What stands out on the face of this target where the binder sits? A histidine does: it lies between a leucine-proline-glycine turn and a patch of positive charge made by a lysine and an arginine, so a binder here meets aromatic, greasy and charged surface almost side by side. The target is an EthD domain-containing protein from Herpotrichiellaceae, a family of fungi, and the sequence shown may be only one domain of it.

Target sequence: MSAGRQPYIRISIFIKRKPGTSSEEFHTHWSGVHADVVRSLPGYLHLCKRYTQFHALPEYQDQEKVMGLPVLPFDGIVEIWIESVDKYVRHVSQEDIVKALAADEQQFMTREDAFIMVGYETLEIGEPVPGFA

What is set against it? An antibody Fv, with one heavy and one light variable domain, each numbered sequentially along its own chain.

Starting binder, heavy then light: VH: QVQLQESGAEVMKPGASVKISCKATGYKLTRGALEWVKQRPGHGLEWIGEILPIIGQTYYNEKFKGKATFTADTSSNTAYMQLSSLTSEDSAVYYCARDYEGESYWGQGTTLTVSS VL: DIELTQSPATLSVTPGDSVSLSCRASQSVDDFLHWYQQKSHESPRLLIKYANELASGIPSRFSGSGSGTDFTLSINSVETEDFGMYFCQQVGEFPFTFGGGTKLEIK

The predicted pose of the binder on its target:
């Protein structure tokens, strides 16, 4: 039975690796150094209720199609669960947070090529994320 | 056990520089921001700024720009604050502090006395 | 800089009394406000984070409320160990300023 709309708003940010960076370098830096930068941002862990990184598998990203569908031209998706878009954006748009993120992002991704989607989830099959229900 | 251990008390002359250390044990210094705070009698607590040791990025309260310089040595798990061009107004207790996984940790404080 | 005004400056009470301490910000800080206790010759100790979250190891007689510009720290049935200084700190925007403090002292 569907539990319906899940708590929180989800932000999905689609990112591309920096030209000249290997797939291995991108994924290692993103889940390592960059994740620690994010954990270090003032107030971030208060706003962000869940943070996940979807790492595109290189063997599928190098194909034109999978299951008959064109492959999205992104190397990863960061997923962020928040209570308020306005509160989140206001906080993370502060100069010092922007500066910290930009300084590290320049090492492994191309920020100007990123895309964003904001939405909510409905649970149709499976169990809720622990702590969300 | 997470602890922040600061270097011992300092007595300095005006115009000198001093470097205060903050050694972290029980966690990797790179796992979060580390903050510095000044406390003078009658002036309360003042936030000096912070460092993100993983990338070396620093943020200073404008009031302390040019006065304080933060560094971190990740191999020794130690953060440092250098105070330059000391005056009597720099006489204070200095704390390093951080939040880590919902917990708050403070060093024991370093007393700095600047006198001629 | 966001100015934090704490009141009263001094609060004299008898153990067992319940008290409220005020912190008012010069502009909204949403819920980005922490409360600290500091006893003589000790480092500050976090009591309440983000306006209303009790910090680990802090007795439940402490609670926080408020958002925006007006915040309250409440102590239900003050104990002898609670006397000392109390500070608020906003952590919404740099510089992360502190209030001037409230001294809680025995009557």
């Amino acid at each position: 039975m569907s539990a319906g709309r899940q708590p929180y708003i989800r932000i999905s940010i689609f990112i591309k690796r920096k030209p000249g960076t290997s797939s291995e370098e991108f994924h290692t830096h993103w889940s390592g150094v960059h994740a620690d930068v994010v954990r270090s941002l003032p107030g971030y862990l208060h706003l962000c209720k869940r943070y996940t990184q979807f790492h595109a598998l290189p063997e599928y990203q190098d194909q034109e199609k999978v299951m008959g569908l064109p492959v999205l031209p992104f190397d990863g998706i960061v997923e962020i669960w928040i209570e308020s878009v306005d509160k989140y954006v206001r906080h993370v748009s502060q100069e010092d947070i922007v500066k910290a993120l930009a300084a590290d992002e320049q090492q492994f991704m191309t920020r100007e090529d990123a895309f964003i989607m904001v939405g909510y989830e409905t649970l149709e099959i499976g169990e809720p994320v622990p702590g969300f229900a | 056990q997470v602890q922040l251990q600061e270097s011992g008390a300092e007595v300095m002359k005006p115009g000198a520089s001093v470097k205060i250390s903050c050694k972290a044990t029980g966690y990797k210094l790179t796992r979060g921001a580390l903050e510095w705070v000044k406390q003078r009698p009658g002036h309360g607590l003042e936030w000096i700024g912070e460092i993100l040791p993983i990338i070396g990025q620093t943020y200073y309260n404008e009031k302390f720009k040019g006065k304080a310089t933060f560094t971190a040595d990740t191999s020794s798990n130690t953060a440092y604050m250098q105070l330059s061009s000391l005056t009597s107004e720099d006489s204070a207790v200095y704390y390093c502090a951080r939040d880590y996984e919902g917990e708050s940790y403070w060093g024991q404080g370093t007393t700095l006395t600047v006198s001629s | 800089d966001i100015e934090l005004t704490q009141s009263p400056a001094t609060l004299s009470v008898t153990p067992g009394d319940s008290v409220s301490l005020s912190c008012r910000a010069s502009q909204s800080v949403d819920d980005f406000l922490h409360w600290y206790q500091q006893k003589s010759h000790e480092s500050p100790r976090l009591l309440i984070k983000y306006a209303n979250e009790l910090a680990s190891g802090i007795p439940s007689r402490f609670s926080g409320s408020g958002s925006g510009t007006d915040f309250t720290l409440s102590i239900n049935s003050v104990e002898t160990e609670d006397f000392g200084m109390y500070f608020c700190q906003q952590v919404g925007e740099f510089p992360f300023t502190f209030g001037g403090g409230t001294k809680l002292e025995i009557k």

How do the two meet at the outset? The histidine is the target's His46, and the light chain holds it with Phe32, Tyr50 and Asp31. Light Asp31 and Asp30 also form salt bridges with the target's Lys87 and Arg90. The heavy chain covers the other side, where Ile54 rests against the target's Val33, Asp36 and Val37, and Tyr59 reaches Asp96 and Ala100.

How is a change judged? Structures and outcomes alike are computed, not measured: each effect comes from comparing the interface scores that a structure prediction model gives to two designs. Every round edits the incumbent, meaning the best design so far, and an edit is carried forward only if the result ranks better.

What happens when heavy Tyr59 loses its ring and hydroxyl, as p.Tyr59Ile? The edited design is a better predicted binder and becomes the incumbent. Tyr59 hydrogen-bonds to the backbone of the target's Asp96 and Ala100 and lies against Asp96; Ile59 keeps only the contact with Asp96. Meanwhile light Phe94 gains a backbone hydrogen bond to the target's Gln94 and a contact with Ile97. Perhaps those gains outweigh the lost bonds.

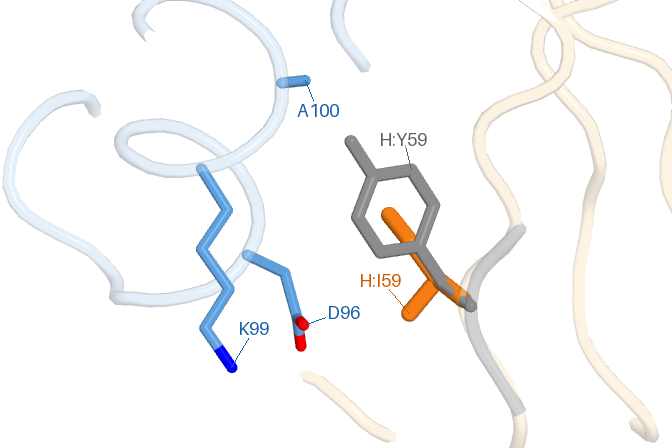
Close-up of heavy p.Tyr59Ile, with the old side chain gray, the new one orange and the target's Asp96, Lys99 and Ala100 blue. These views use one predicted model apiece and draw its polar contacts as dashes; only those that persist from model to model count as bonds in the text.

Can a large aromatic take the place of a glycine in heavy CDR-H1, as p.Gly32Trp? Predicted affinity is about level with the incumbent's, so the edit is not kept. Gly32 gives a backbone hydrogen bond to the target's Ser40. Trp32 loses it and only grazes Arg39 and Ser40, while heavy Leu52 lets go of Ser40. The bulk seems to buy little contact here, though the losses cost little either.

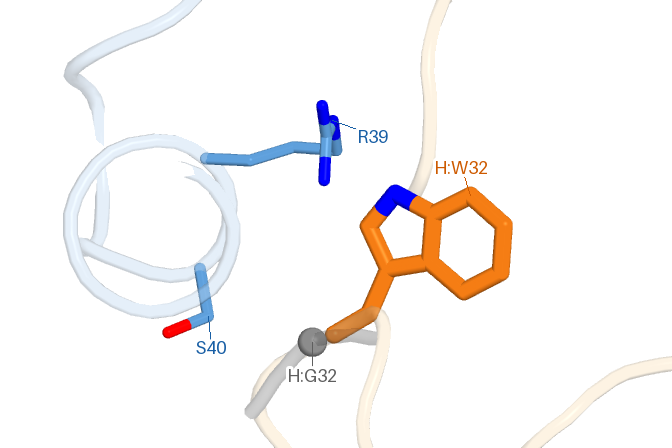
Close-up of heavy p.Gly32Trp beside the target's Arg39 and Ser40.

What if heavy CDR-H1 gives up a charge while position 59 goes back to tyrosine, as p.Arg31Asn/p.Ile59Tyr? This pair scores below the incumbent and is dropped. Arg31 forms a salt bridge with the target's Asp36, despite sitting near the like-charged Arg39; Asn31 has no lasting contact. Tyr59 recovers a hydrogen bond to the backbone of Asp96. Losing the charge pair may explain the drop, but the two edits can't be separated.

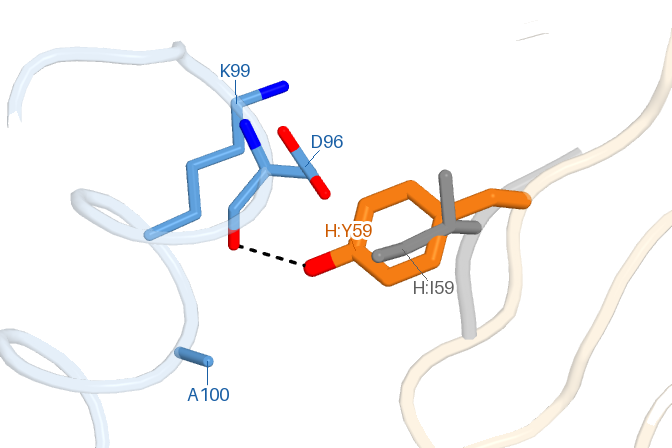
Close-up of heavy p.Ile59Tyr, with the target's Asp96, Lys99 and Ala100.

What does a smaller step at heavy Gly32 do, joined to a charge reversal in light CDR-L3, as heavy p.Gly32Ala/light p.Glu93Lys? Predicted affinity increases, and both edits go into the incumbent. Neither has an obvious contact to thank: Ala32 loses the backbone hydrogen bond to the target's Ser40 and merely brushes it, and residue 93 touches Gln94 only lightly before and after. Nearby, light Gly92 gains a backbone hydrogen bond to His91, and light Phe94 now rests on Gln94. Which edit helps remains open.

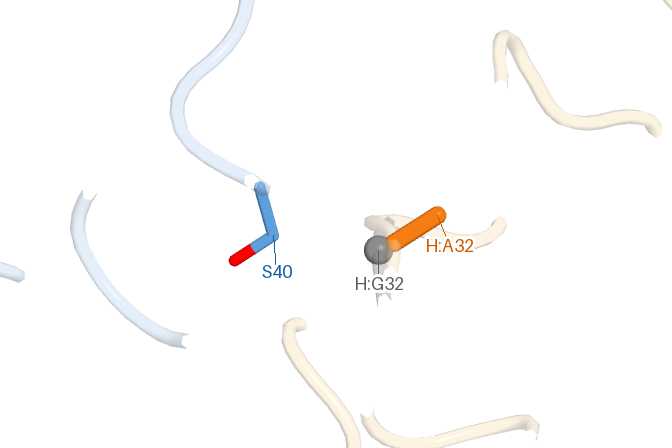
Close-up of heavy p.Gly32Ala next to the target's Ser40.

Does a negative charge suit heavy position 54 while light Phe96 shrinks to an aliphatic, as heavy p.Ile54Glu/light p.Phe96Ile? The result is a poorer predicted binder, and the incumbent stands. Glu54 still touches the target's Val33, Asp36 and Val37, but its charge now lies close to that of Asp36, a likely source of repulsion. Light Phe96 rests on Pro42, whereas Ile96 holds nothing steadily. Either change could be to blame, or both.

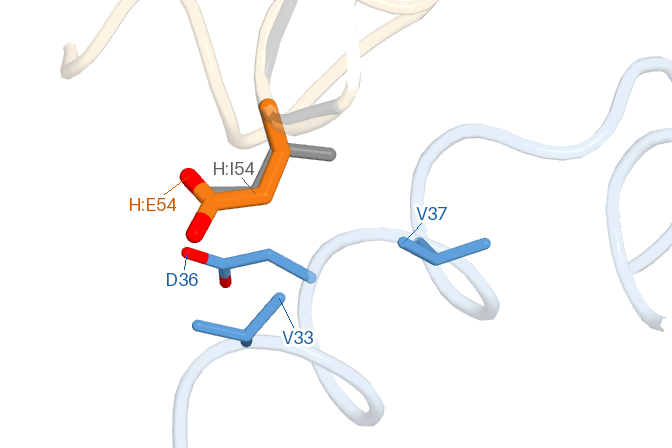
Close-up of heavy p.Ile54Glu with the target's Val33, Asp36 and Val37.

Can histidine serve on both chains at once, as heavy p.Ile59His/light p.Asp31His? Predicted affinity falls by a large margin, and neither edit is kept. In the incumbent, light Asp31 hydrogen-bonds to the target's His46 and forms a salt bridge with Lys87, while heavy Ile59 lies on Asp96. The model settles on no trustworthy placement for the new design, so its contacts can't be read. Giving up the negative charge that faces Lys87 is a plausible cause, but not an isolated one.

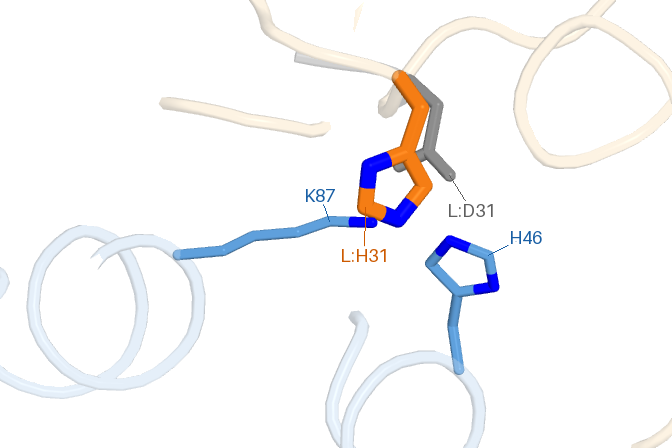
Close-up of light p.Asp31His, laid onto the earlier design's pose, with the target's His46 and Lys87.

What follows when a negative charge goes from each chain, as heavy p.Glu50Lys/light p.Asp30Gln? The pair scores far below the incumbent and is set aside. Lys50 still rests on the target's Pro42, as Glu50 does. On the light chain, Asp30 has a salt bridge with Arg90 and touches Lys87; Gln30 touches both but, being neutral, forms no salt bridge. That loss probably matters, though the share due to Lys50 is unknown.

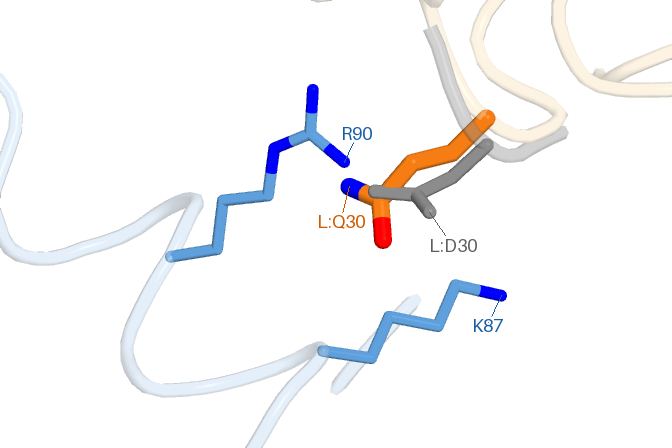
Close-up of light p.Asp30Gln with the target's Lys87 and Arg90.

Is light Asp30 replaceable by its own neutral counterpart, with nothing else altered, as p.Asp30Asn? Alone, this edit gives a poorer predicted binder, so aspartate stays. Asn30 is nearly the same size, yet it only skims the target's Lys87 and Arg90, and the salt bridge with Arg90 is gone. Light Gly92 also loses its backbone hydrogen bond to His91. With size almost constant, the missing charge is the likeliest reason.

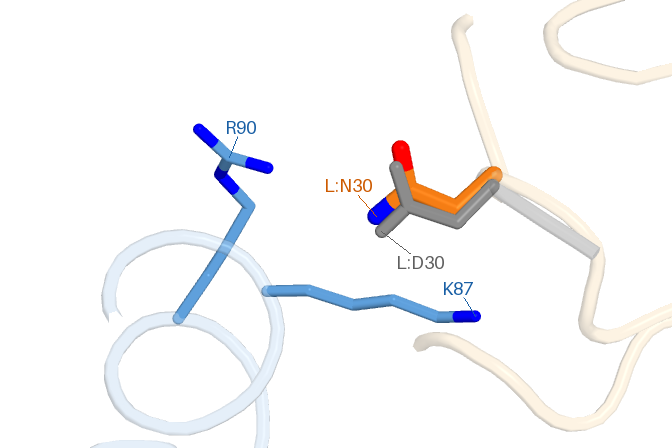
Close-up of light p.Asp30Asn facing the target's Lys87 and Arg90.

Can an aliphatic side chain fill the place of light Phe32 while residue 93 keeps its charge in a longer form, as p.Phe32Leu/p.Lys93Arg? Predicted affinity decreases sharply, and the incumbent is unchanged. Phe32 spreads over the target's Gly43, His46, Leu47 and His91; Leu32 keeps only His46. Arg93 makes a firmer contact with Gln94 than Lys93 does, which evidently doesn't make up the difference. The lost aromatic surface is a reasonable suspect, but not a proven one.

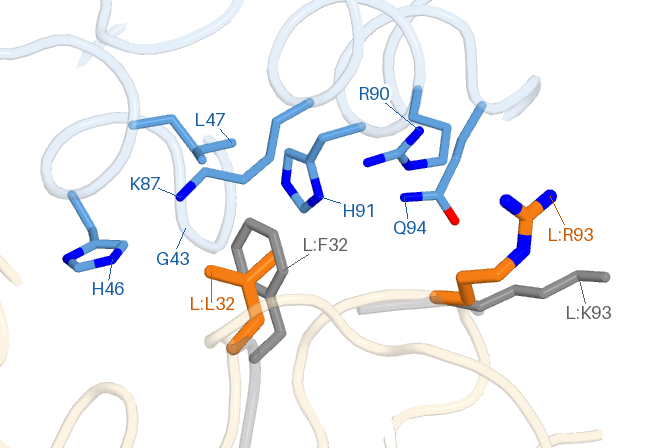
Close-up of light p.Phe32Leu and p.Lys93Arg among the target's Gly43, His46, Leu47, Lys87, Arg90, His91 and Gln94.

Does heavy CDR-H2 gain from a longer greasy residue beside a histidine, as p.Gln57Met/p.Ile59His? It scores below the incumbent, and both edits are discarded. Met57 adds the target's Lys99 to the Ala100 contact that Gln57 already has, and His59 still lies on Asp96. The losses are elsewhere: heavy Glu50 leaves Pro42, light Asp30 leaves Lys87, and the backbone hydrogen bond from light Gly92 to His91 disappears. The local contacts don't explain the result.

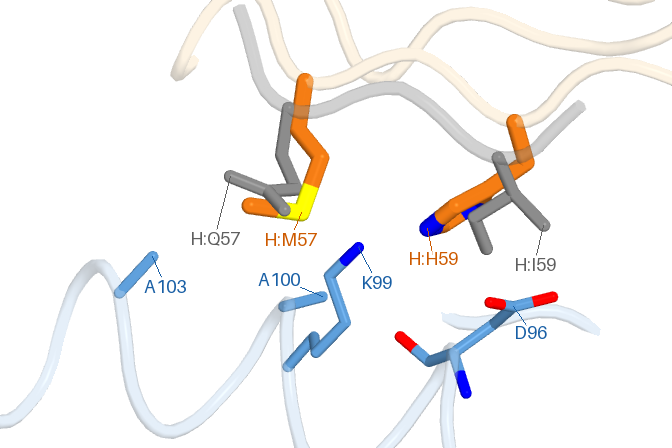
Close-up of heavy p.Gln57Met and p.Ile59His with the target's Asp96, Lys99, Ala100 and Ala103.

Would a long, flexible side chain do better at light position 32, tested by itself as p.Phe32Met? No, it is a poorer predicted binder, and phenylalanine remains. Of the four target residues that Phe32 covers, Met32 keeps only Leu47, losing Gly43, His46 and His91. Since nothing else is edited, the drop belongs to this position, and the likely reason is the loss of a broad aromatic face.

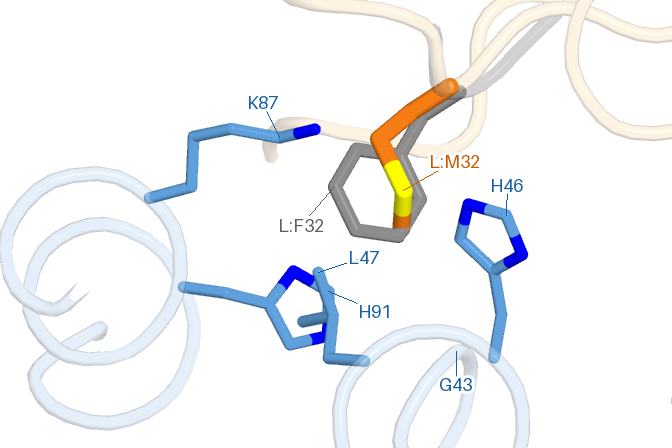
Close-up of light p.Phe32Met with the target's Gly43, His46, Leu47, Lys87 and His91.

What of trimming heavy Ile54 slightly while putting an aromatic at position 57, as p.Ile54Val/p.Gln57Tyr? Predicted affinity increases, and the pair enters the incumbent. Val54 keeps every contact of Ile54, with the target's Val33, Asp36 and Val37. Tyr57 does more than Gln57: it still lies on Ala100, adds Lys99 and hydrogen-bonds to Asp96. Those new contacts are the likelier source of the gain, though the edits arrive together.

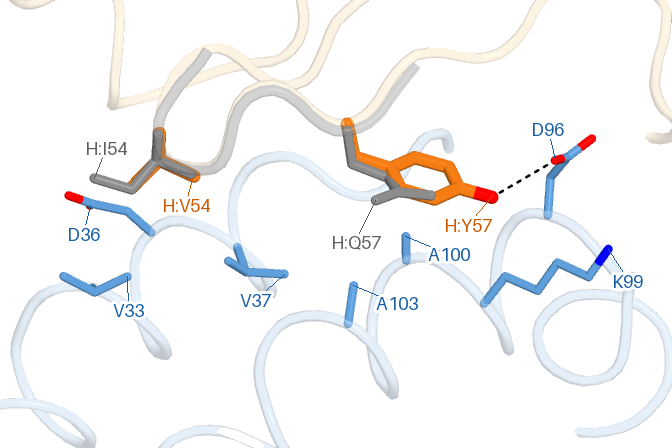
Close-up of heavy p.Ile54Val and p.Gln57Tyr with the target's Val33, Asp36, Val37, Asp96, Lys99, Ala100 and Ala103.

If light position 30 keeps its charge on a longer arm, can position 32 do without its ring, as p.Asp30Glu/p.Phe32Leu? The design scores below the incumbent, and neither edit is adopted. Glu30 preserves the salt bridge with the target's Arg90 and the contact with Lys87. Leu32 hardly reaches His46 and His91 and loses Gly43 and Leu47. The contacts therefore point to position 32 as the weaker spot.

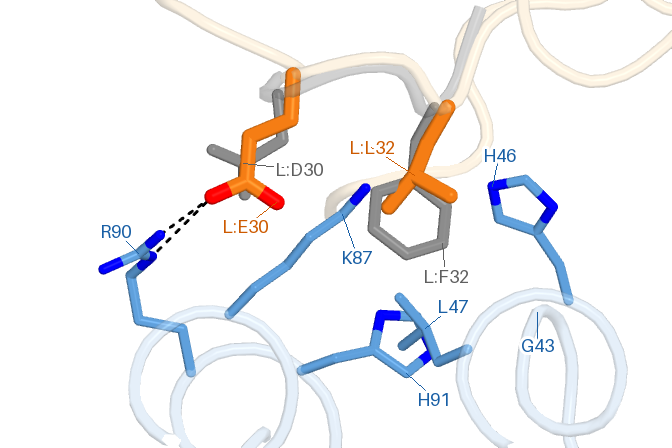
Close-up of light p.Asp30Glu and p.Phe32Leu with the target's Gly43, His46, Leu47, Lys87, Arg90 and His91.

Can the tyrosine move back from heavy 57 to 59, as p.Tyr57Thr/p.Ile59Tyr? This is a poorer predicted binder, and the incumbent holds. Thr57 only grazes the target's Ala100 and Ala103, losing the hydrogen bond to Asp96. Tyr59 regains hydrogen bonds to the backbone of Asp96 and Ala100, yet heavy Tyr100 leaves Arg39 and light Phe94 leaves Pro42 and Gln94. The small Thr57 probably gives up too much surface, but the pair can't be split.

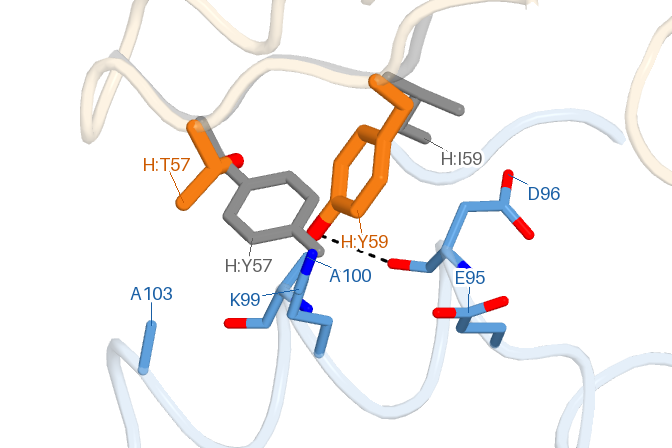
Close-up of heavy p.Tyr57Thr and p.Ile59Tyr with the target's Glu95, Asp96, Lys99, Ala100 and Ala103.

Which design stands at the end? It is the one carrying heavy p.Gly32Ala/p.Ile54Val/p.Gln57Tyr/p.Tyr59Ile and light p.Glu93Lys, and it scores far above the starting binder.

Final binder, heavy then light: VH: QVQLQESGAEVMKPGASVKISCKATGYKLTRAALEWVKQRPGHGLEWIGEILPVIGYTIYNEKFKGKATFTADTSSNTAYMQLSSLTSEDSAVYYCARDYEGESYWGQGTTLTVSS VL: DIELTQSPATLSVTPGDSVSLSCRASQSVDDFLHWYQQKSHESPRLLIKYANELASGIPSRFSGSGSGTDFTLSINSVETEDFGMYFCQQVGKFPFTFGGGTKLEIK

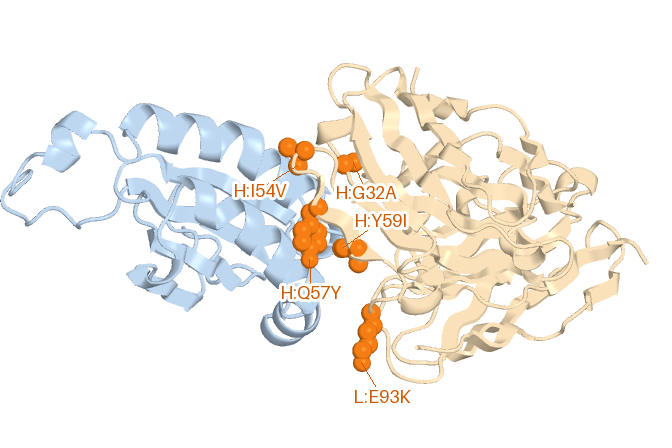
The whole final complex, with the target pale blue, the binder pale orange and the side chains that differ from the start as orange spheres.

What, then, does this target want from a binder? The predictions favor an aromatic at light 32, spread over the target's Gly43, His46, Leu47 and His91; methionine alone ranks worse there, and leucine does so in both its pairings. They favor a negative charge at light 30, facing Arg90 and Lys87, since the neutral asparagine alone lowers the ranking. Light Asp31 looks worth keeping for His46 and Lys87, on thinner evidence.

And the heavy chain? Position 54 suits a modest aliphatic against Val33 and Val37, while an acid near Asp36 looks unwise. Tyrosine at 57 and isoleucine at 59 are the favored pairing around Asp96: the change to isoleucine helps by itself, but the benefit of Tyr57 is seen only alongside another edit. Arg31 is best left to pair with Asp36, with the same caution.

What is best avoided? Neutral residues at light 30, aliphatic ones at light 32, and the assumption that one more hydrogen bond must help, because Tyr59 makes more of them than Ile59 and still ranks lower.